# Fitting a minibinder to a phage head-tail adaptor

How does a small helical protein grip a surface that mixes aromatic rings with flexible, positively charged side chains? The rings favor burial, while arginines need water or polar partners. That was the problem posed by our target, a phage head-tail adaptor from Staphylococcaceae. Every structure and binding outcome I describe came from computation, and none was measured.

Target sequence: MAYHFNSRIEIIKEVEGDDDFLPGGGGTVDKTIAKPWADVRTIKGSEYADLGTTVNEYPIRFIIRYREGIENAHFVKYGKRKYNIKSVTNDNGRNQTLTIFAISKFM

Starting binder, 69 residues: HLVADALRQIYDYLKQNPEAFPEYMRNPGAEEMLKQFPGVEKLTQDQLDELMAAVIDDDEAALEKLMAQ

This is the structural model for those sequences.
């Protein structure tokens, strides 16, 4: 017993928008993949050094119940931030939980 | 139908048993308690996540919408 799946998060992928009508093209839209309940764990400064990230990034971990279809190309919307997923780990290899490590670059 | 019946039964169970919902939200293995309901194996994680939102919000309209899918 070590989890609190009490925060709703939104996992999205960016897809190309319908840009047939826009000169220059290229807009993206967010497509929701899932809205799981997560245990949200912030990452402390000592872990920043171990992870190789810089002080201008907001690293975070989301722990959710196991599911398929989440990839490093996807994002997590939580609070007012959009986090790039950096890794997805199947905890203990037992298909019970996933740990999503993600970073927001817009401080 | 079988999926809709499972959604209703689980919702009612979690409302009637006040310790069950916190246990589900703390313990990944607590999903085993849901296996007592026929049809639960046909529920996706998306459906379970929406069901838990309906339980938290005490929102029977959300449950009924989910059951109609």

The target presented Arg8, Trp37 and Arg65 on strands, with Tyr3, Phe5 and Arg67 in loops. Each candidate was made from the current lead, initially the starting binder, and compared with it. All mutations were in the binder.

## 1. Positions 25 and 46

We begin with threonine in place of Met25 and glutamate in place of Asp46. Met25 had rested on the target's Trp37 and shared a backbone hydrogen bond with its Phe5, while Asp46 formed a salt bridge with its Arg67.

The candidate ranked far lower. No reliable binding arrangement emerged, so there were no new contacts to interpret. Threonine may have been too short to cover the tryptophan, but either mutation could have been responsible.

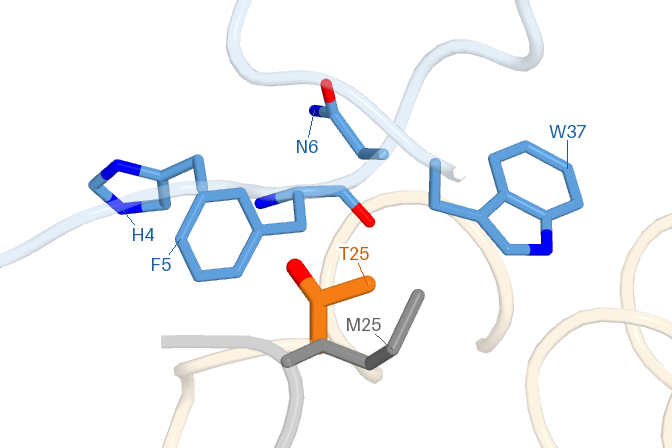
Threonine in place of Met25 near the target's Phe5 and Trp37, with the old side chain gray, the new one orange and target residues blue. The close-ups each come from a single predicted structure, whose polar contacts are dashed; the text counts only contacts that most of the models share.

## 2. Positions 52 and 56

Next came phenylalanine in place of Met52 and alanine in place of Ile56, both in helix 4. Met52 had only grazed the target's Trp37, whereas Ile56 lay against it.

This pair was predicted to destabilize the complex. Both new residues packed against Trp37, so contact alone was not enough. Perhaps the added ring could not make up for the surface lost with alanine.

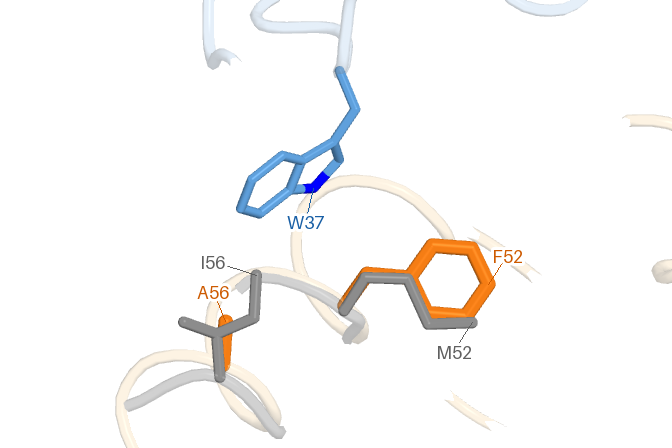
Phenylalanine in place of Met52 and alanine in place of Ile56, with the target's Trp37.

## 3. Positions 40 and 50

Here we had alanine in place of Val40, a loop residue with no lasting target contact, and aspartate in place of Glu50, which paired with the target's Arg8.

The candidate ranked far higher and became the current lead. Yet Ala40 stayed clear of the target and Asp50 made the same salt bridge, so the contacts did not explain the gain. A better-settled loop or a less mobile acid might have contributed.

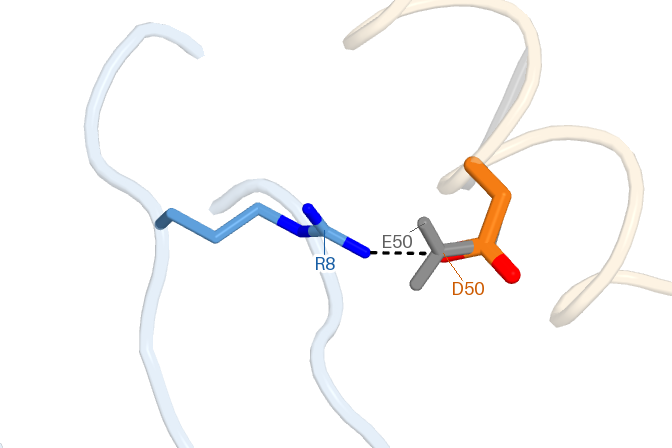
Aspartate in place of Glu50, with the target's Arg8.

## 4. Positions 28 and 45

This candidate put tryptophan in place of both Pro28 and Gln45. Pro28 had nestled among the target's Tyr3, Phe5, Gln96 and Thr97, its backbone hydrogen-bonded to Arg65. Gln45 leaned on that same arginine.

A much weaker binder was expected, and its placement on the target was uncertain. The bulky rings probably demanded more room than the site offered.

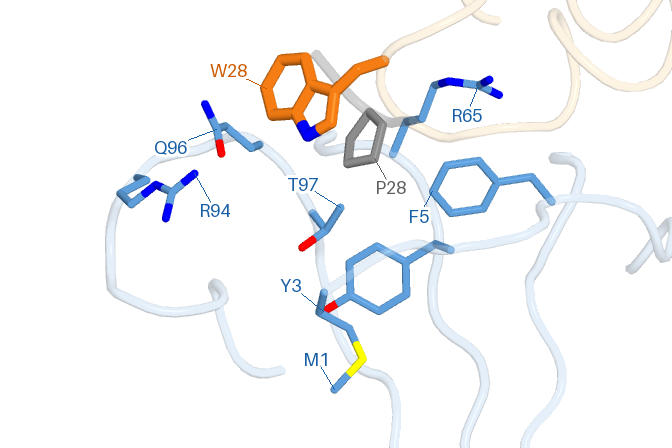
Tryptophan in place of Pro28, with target residues including Tyr3, Phe5, Arg65, Gln96 and Thr97.

## 5. Positions 22 and 56

Now consider lysine in place of both Pro22 and Ile56. Pro22, in helix 2, had no persistent target contact, and Ile56 packed against the target's Trp37.

The mutations were predicted to stabilize the complex, and both were carried forward in the current lead. Lys22 made no regular contact, while Lys56 lay against Trp37. Lysine can rest its carbon chain on an aromatic ring while keeping its charge in water, which may have helped, although Lys22 could have acted through the fold.

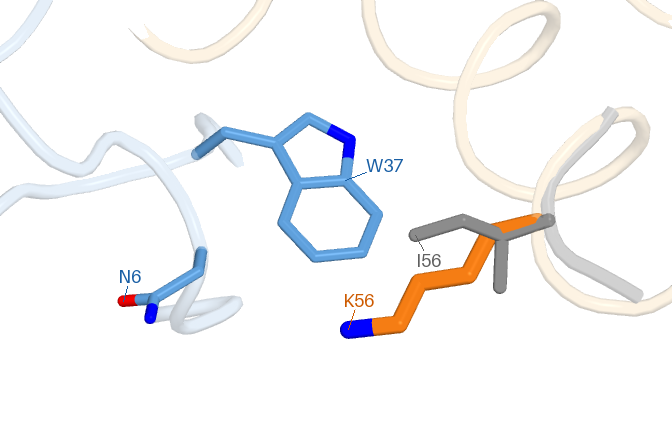
Lysine in place of Ile56, with the target's Asn6 and Trp37.

## 6. Positions 24 and 26

In helix 2 came phenylalanine in place of Tyr24 and tryptophan in place of Arg26. Tyr24 had packed against the target's Arg65 and hydrogen-bonded to it through the backbone. Arg26 shared a backbone hydrogen bond with the target's Tyr3.

The result ranked far below the current lead. Phe24 kept only the hydrogen bond, and Trp26 rested on the target's His4 without the link to Tyr3. Side-chain changes had apparently disturbed a backbone pairing.

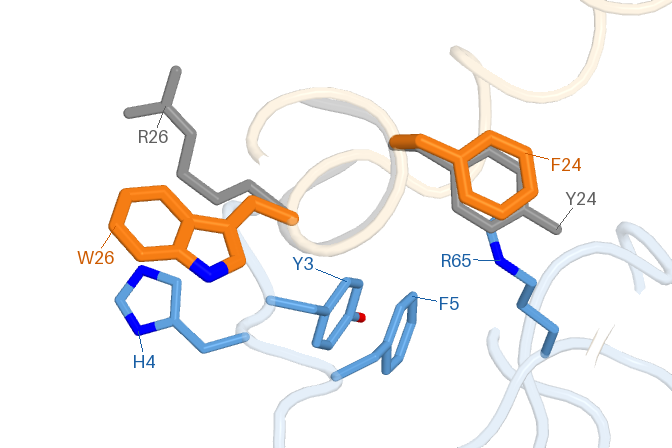
Phenylalanine in place of Tyr24 and tryptophan in place of Arg26, with the target's Tyr3, His4, Phe5 and Arg65.

## 7. Positions 28 and 46

We then had aspartate in place of Pro28 and glutamine in place of Asp46. The proline had sat by the target's Tyr3, Phe5, Gln96 and Thr97, and Asp46 had paired with its Arg67.

The prediction was a strongly destabilized complex. Asp28 kept the backbone bond to Arg65 but lost Phe5 and Gln96. Gln46 hydrogen-bonded to Arg67 and the backbone of the target's Lys35, while the binder's Asp49 took over the salt bridge. Those gains may have been outweighed by pushing a charge into an aromatic patch.

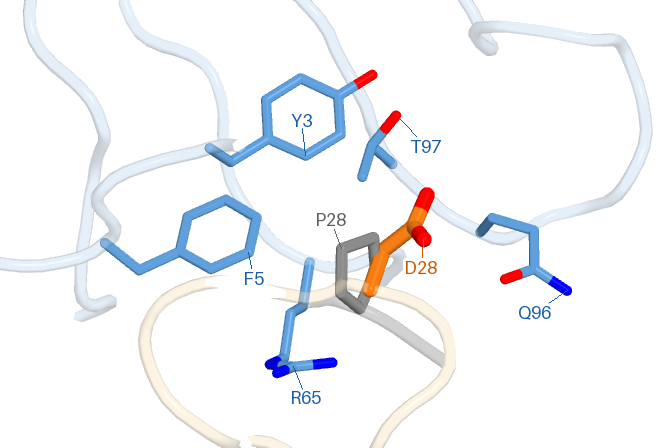
Aspartate in place of Pro28, with the target's Tyr3, Phe5, Arg65, Gln96 and Thr97.

## 8. Positions 24 and 26

This time phenylalanine in place of Tyr24 came with leucine in place of Arg26. The original residues had engaged the target's Arg65 and the backbone of its Tyr3, respectively.

The candidate was expected to bind much more weakly. Phe24 preserved both packing and hydrogen bonding at Arg65, but Leu26 moved against the target's His4, and the Tyr3 bond disappeared. That recurring loss was a plausible cause, though both candidates with Phe24 also lacked the tyrosine hydroxyl.

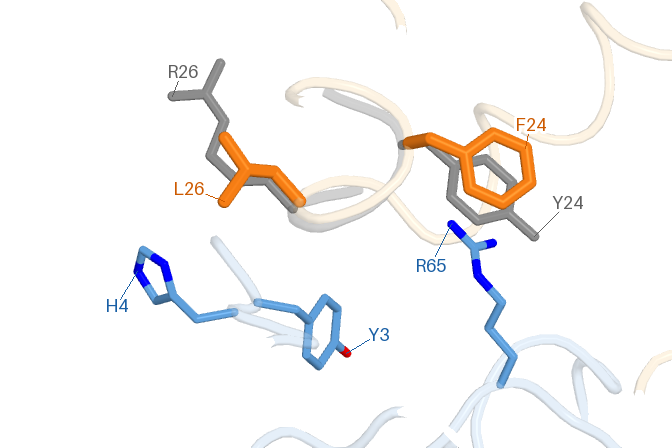
Phenylalanine in place of Tyr24 and leucine in place of Arg26, with the target's Tyr3, His4 and Arg65.

## 9. Positions 31 and 53

The next mutations were serine in place of Glu31 and glutamate in place of Ala53. Glu31 had formed a salt bridge with the target's Arg65, and Ala53 just brushed its Arg8 and Trp37.

The ranking was essentially unchanged, so the current lead stayed. Ser31 hydrogen-bonded to Arg65, while Glu53 paired with Arg8 and lay against Trp37. One salt bridge may have offset the other, or neither was worth much in competition with water.

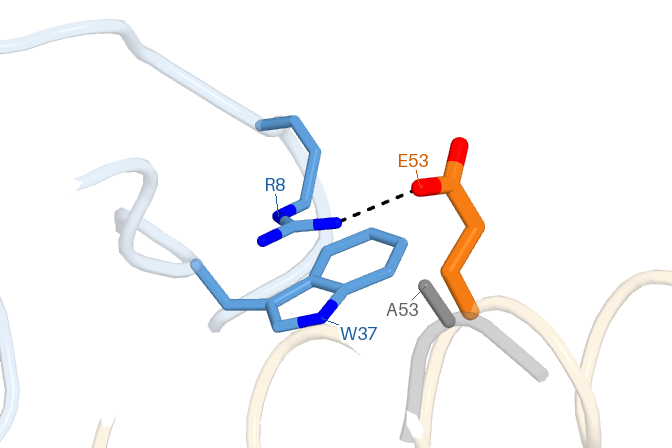
Glutamate in place of Ala53, with the target's Arg8 and Trp37.

## 10. Positions 25 and 31

Take now tyrosine in place of Met25 and proline in place of Glu31. Met25 had touched the target's Trp37 and the backbone of Phe5, and Glu31 had paired with its Arg65.

This candidate ranked lower. Tyr25 kept those contacts and added packing with the target's Phe5 and Asn6, while Pro31 merely rested on Arg65. Elsewhere, the binder's Arg26 lost its bond to Tyr3. A larger ring, or proline within helix 3, may have shifted the neighboring backbone.

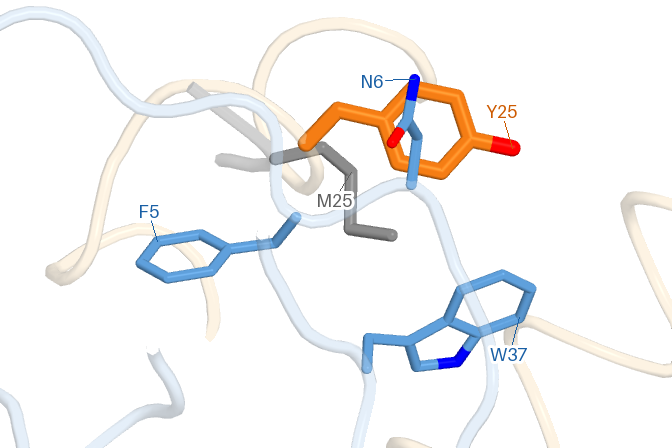
Tyrosine in place of Met25, with the target's Phe5, Asn6 and Trp37.

## 11. Positions 29 and 45

Here the binder received lysine in place of Gly29 and alanine in place of Gln45. Gly29 had skimmed the target's Arg65 and Gln96, and Gln45 had packed against Arg65.

Predicted stability was about the same, and neither mutation was kept. Lys29 reached Gln96, and Ala45 only grazed the target's Arg67. The binder's Asp49 gained a salt bridge to Arg67, while Pro28 lost its bond to Arg65. The gains and losses seemed to balance.

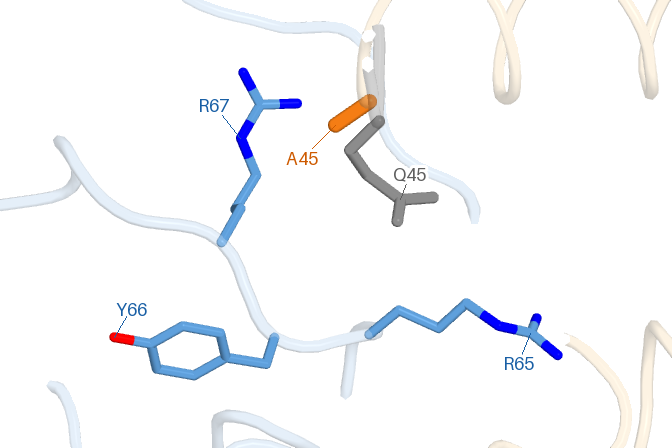
Alanine in place of Gln45, with the target's Arg65, Tyr66 and Arg67.

## 12. Positions 24 and 31

With glutamate in place of Tyr24 and leucine in place of Glu31, two partners of the target's Arg65 changed together. One had offered packing and a backbone bond, the other a salt bridge.

The pair was predicted to destabilize the complex severely. Glu24 retained just the backbone bond, and Leu31 had no stable contact. The binder's Arg26 and Pro28 also lost their backbone bonds to the target. An acid near an arginine was apparently no substitute for the original arrangement.

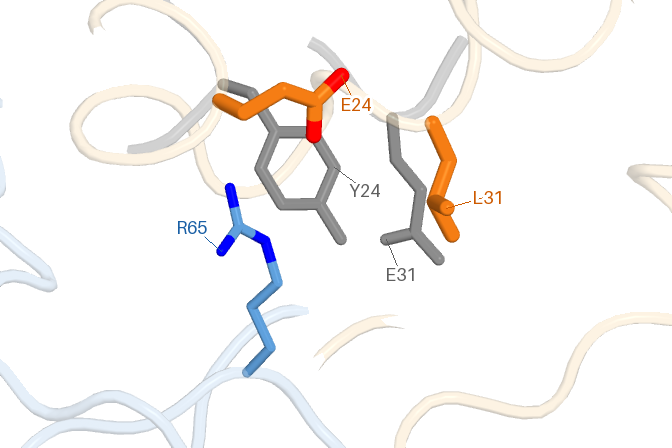
Glutamate in place of Tyr24 and leucine in place of Glu31, with the target's Arg65.

## 13. Positions 25 and 28

Tyrosine in place of Met25 returned, now with leucine in place of Pro28. Met25 had engaged the target's Phe5 and Trp37, and Pro28 the patch around its Tyr3 and Thr97.

The candidate fell far down the ranking. Tyr25 held the methionine's contacts, but Leu28 no longer stayed on the target. I would infer that this patch needed proline's compact shape and fixed backbone, beyond simple hydrophobicity.

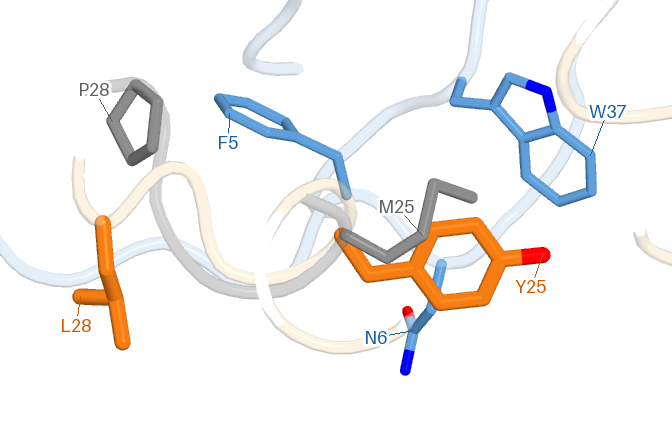
Tyrosine in place of Met25 and leucine in place of Pro28, with the old binder overlaid on the new pose near the target's Phe5, Asn6 and Trp37.

## 14. Positions 50 and 68

Next we had glutamate in place of Asp50, restoring the original partner of the target's Arg8, and serine in place of Ala68, which had no sustained target contact.

The candidate ranked about level with the current lead, which was retained. Glu50 made the same salt bridge, and Ser68 stayed off the interface. Either acid seemed adequate, which hinted that Ala40 mattered in candidate 3, although it was never tested alone.

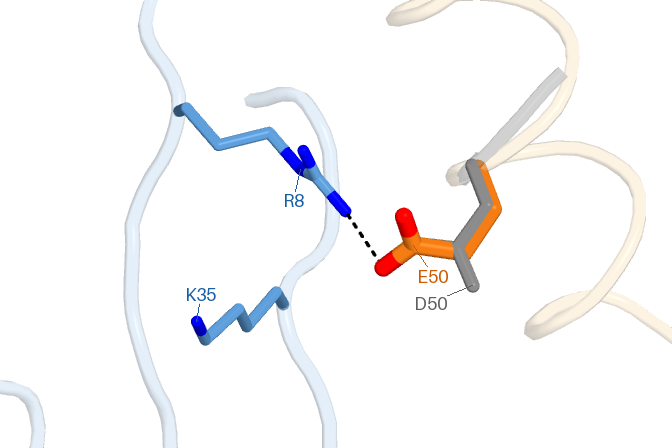
Glutamate in place of Asp50, with the target's Arg8 and Lys35.

## 15. Positions 29 and 56

This candidate combined valine in place of Gly29 with isoleucine in place of Lys56. Gly29 had lightly touched the target's Arg65 and Gln96, while Lys56 lay on its Trp37.

It was expected to be a weaker binder. Ile56 still met Trp37, and Val29 packed against Gln96, but the binder's Pro28 lost both that glutamine and its bond to Arg65. The branched valine may have crowded its neighbor, or lysine may simply have suited position 56 better.

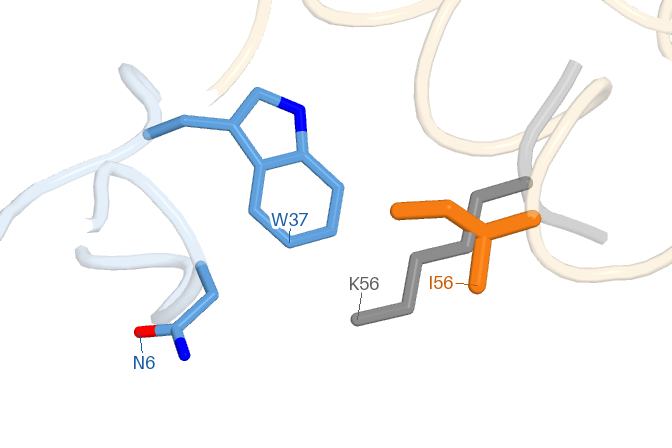
Isoleucine in place of Lys56, with the target's Asn6 and Trp37.

## 16. Positions 5 and 25

Now came lysine in place of the binder's Asp5, which had no regular target contact, and leucine in place of Met25, which had covered the target's Trp37.

The modelled complex was destabilized. Lys5 remained off the interface. Leu25 kept the backbone bond to the target's Phe5 but lost Trp37, although the binder's Ala53 now met that ring. Leucine probably lacked methionine's reach and flexibility, though the charge reversal could also have contributed.

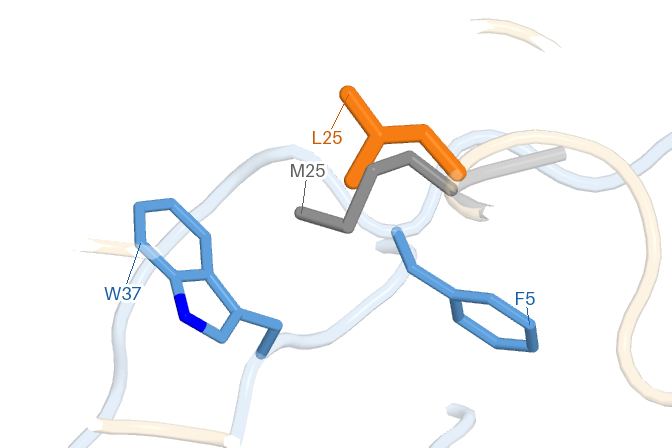
Leucine in place of Met25, with the target's Phe5 and Trp37.

## 17. Positions 31 and 45

Alanine in place of Glu31 was paired with methionine in place of Gln45. Both original residues had met the target's Arg65, by salt bridge and by packing, respectively.

Expected binding strength hardly moved, and the current lead remained. Ala31 only brushed Arg65, Met45 packed against it, and the binder's Asp49 gained a salt bridge with the target's Arg67. As in candidate 9, the charge at position 31 looked dispensable, at least when another salt bridge formed.

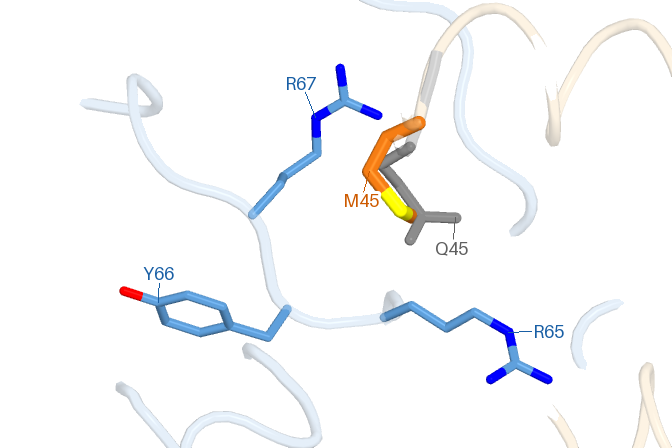
Methionine in place of Gln45, with the target's Arg65, Tyr66 and Arg67.

## 18. Positions 24 and 53

Here we had leucine in place of Tyr24 and proline in place of Ala53. Tyr24 had lain against the target's Arg65, and Ala53 had made glancing contact with its Arg8 and Trp37.

The candidate ranked much lower. Leu24 kept the backbone bond to Arg65 without the packing. Pro53 touched Trp37, but the binder's Lys56 lost it. Proline may have distorted helix 4, adding to any cost of removing the tyrosine.

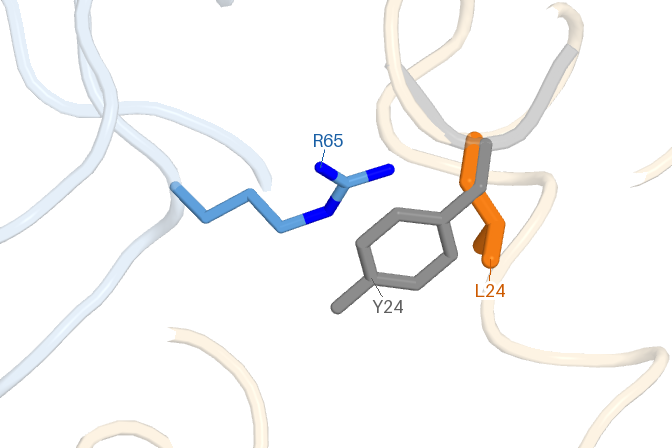
Leucine in place of Tyr24, with the target's Arg65.

## What the target wanted

The best design was candidate 5, carrying Lys22, Ala40, Asp50 and Lys56. It ranked far higher than the starting binder, with a confidently predicted interface.

Final sequence: HLVADALRQIYDYLKQNPEAFKEYMRNPGAEEMLKQFPGAEKLTQDQLDDLMAAVKDDDEAALEKLMAQ

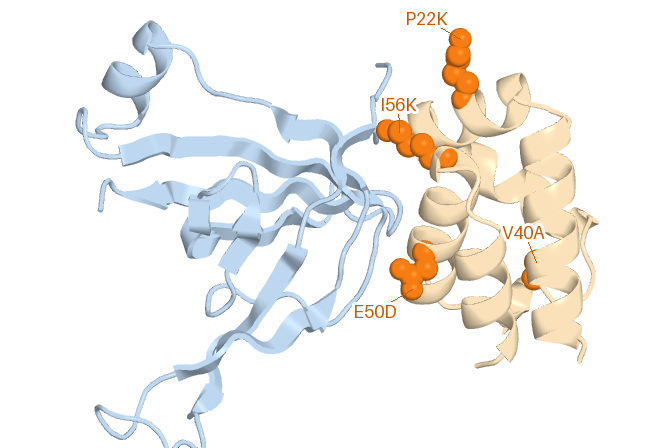
The final complex, with the target pale blue, the binder pale orange and side chains that differ from the start as orange spheres.

Mutations always came in pairs, so the lessons for single positions are inferences. The predictions favored keeping binder residues 24 to 28 intact, since their backbone hydrogen-bonded to the target's Tyr3, Phe5 and Arg65. That meant tyrosine at 24 against Arg65, flexible methionine at 25 on Trp37, arginine at 26, and compact proline at 28 among Tyr3, Phe5, Gln96 and Thr97.

Along the binder's helix 4, they favored Asp46 facing the target's Arg67, either acid at 50 facing Arg8, and long, unbranched Met52 and Lys56 against Trp37. The binder's Asp49 also engaged Trp37 but was never varied. Positions 31 and 45 were more forgiving, accepting serine or alanine and alanine or methionine, respectively. Away from the interface, Lys22 and Ala40 accompanied the gains.

The predictions argued against bulk or charge at 28, large hydrophobic residues at 26, and new prolines within helices. Above all, they favored preserving the backbone fit, because extra side-chain contacts did not make up for losing it.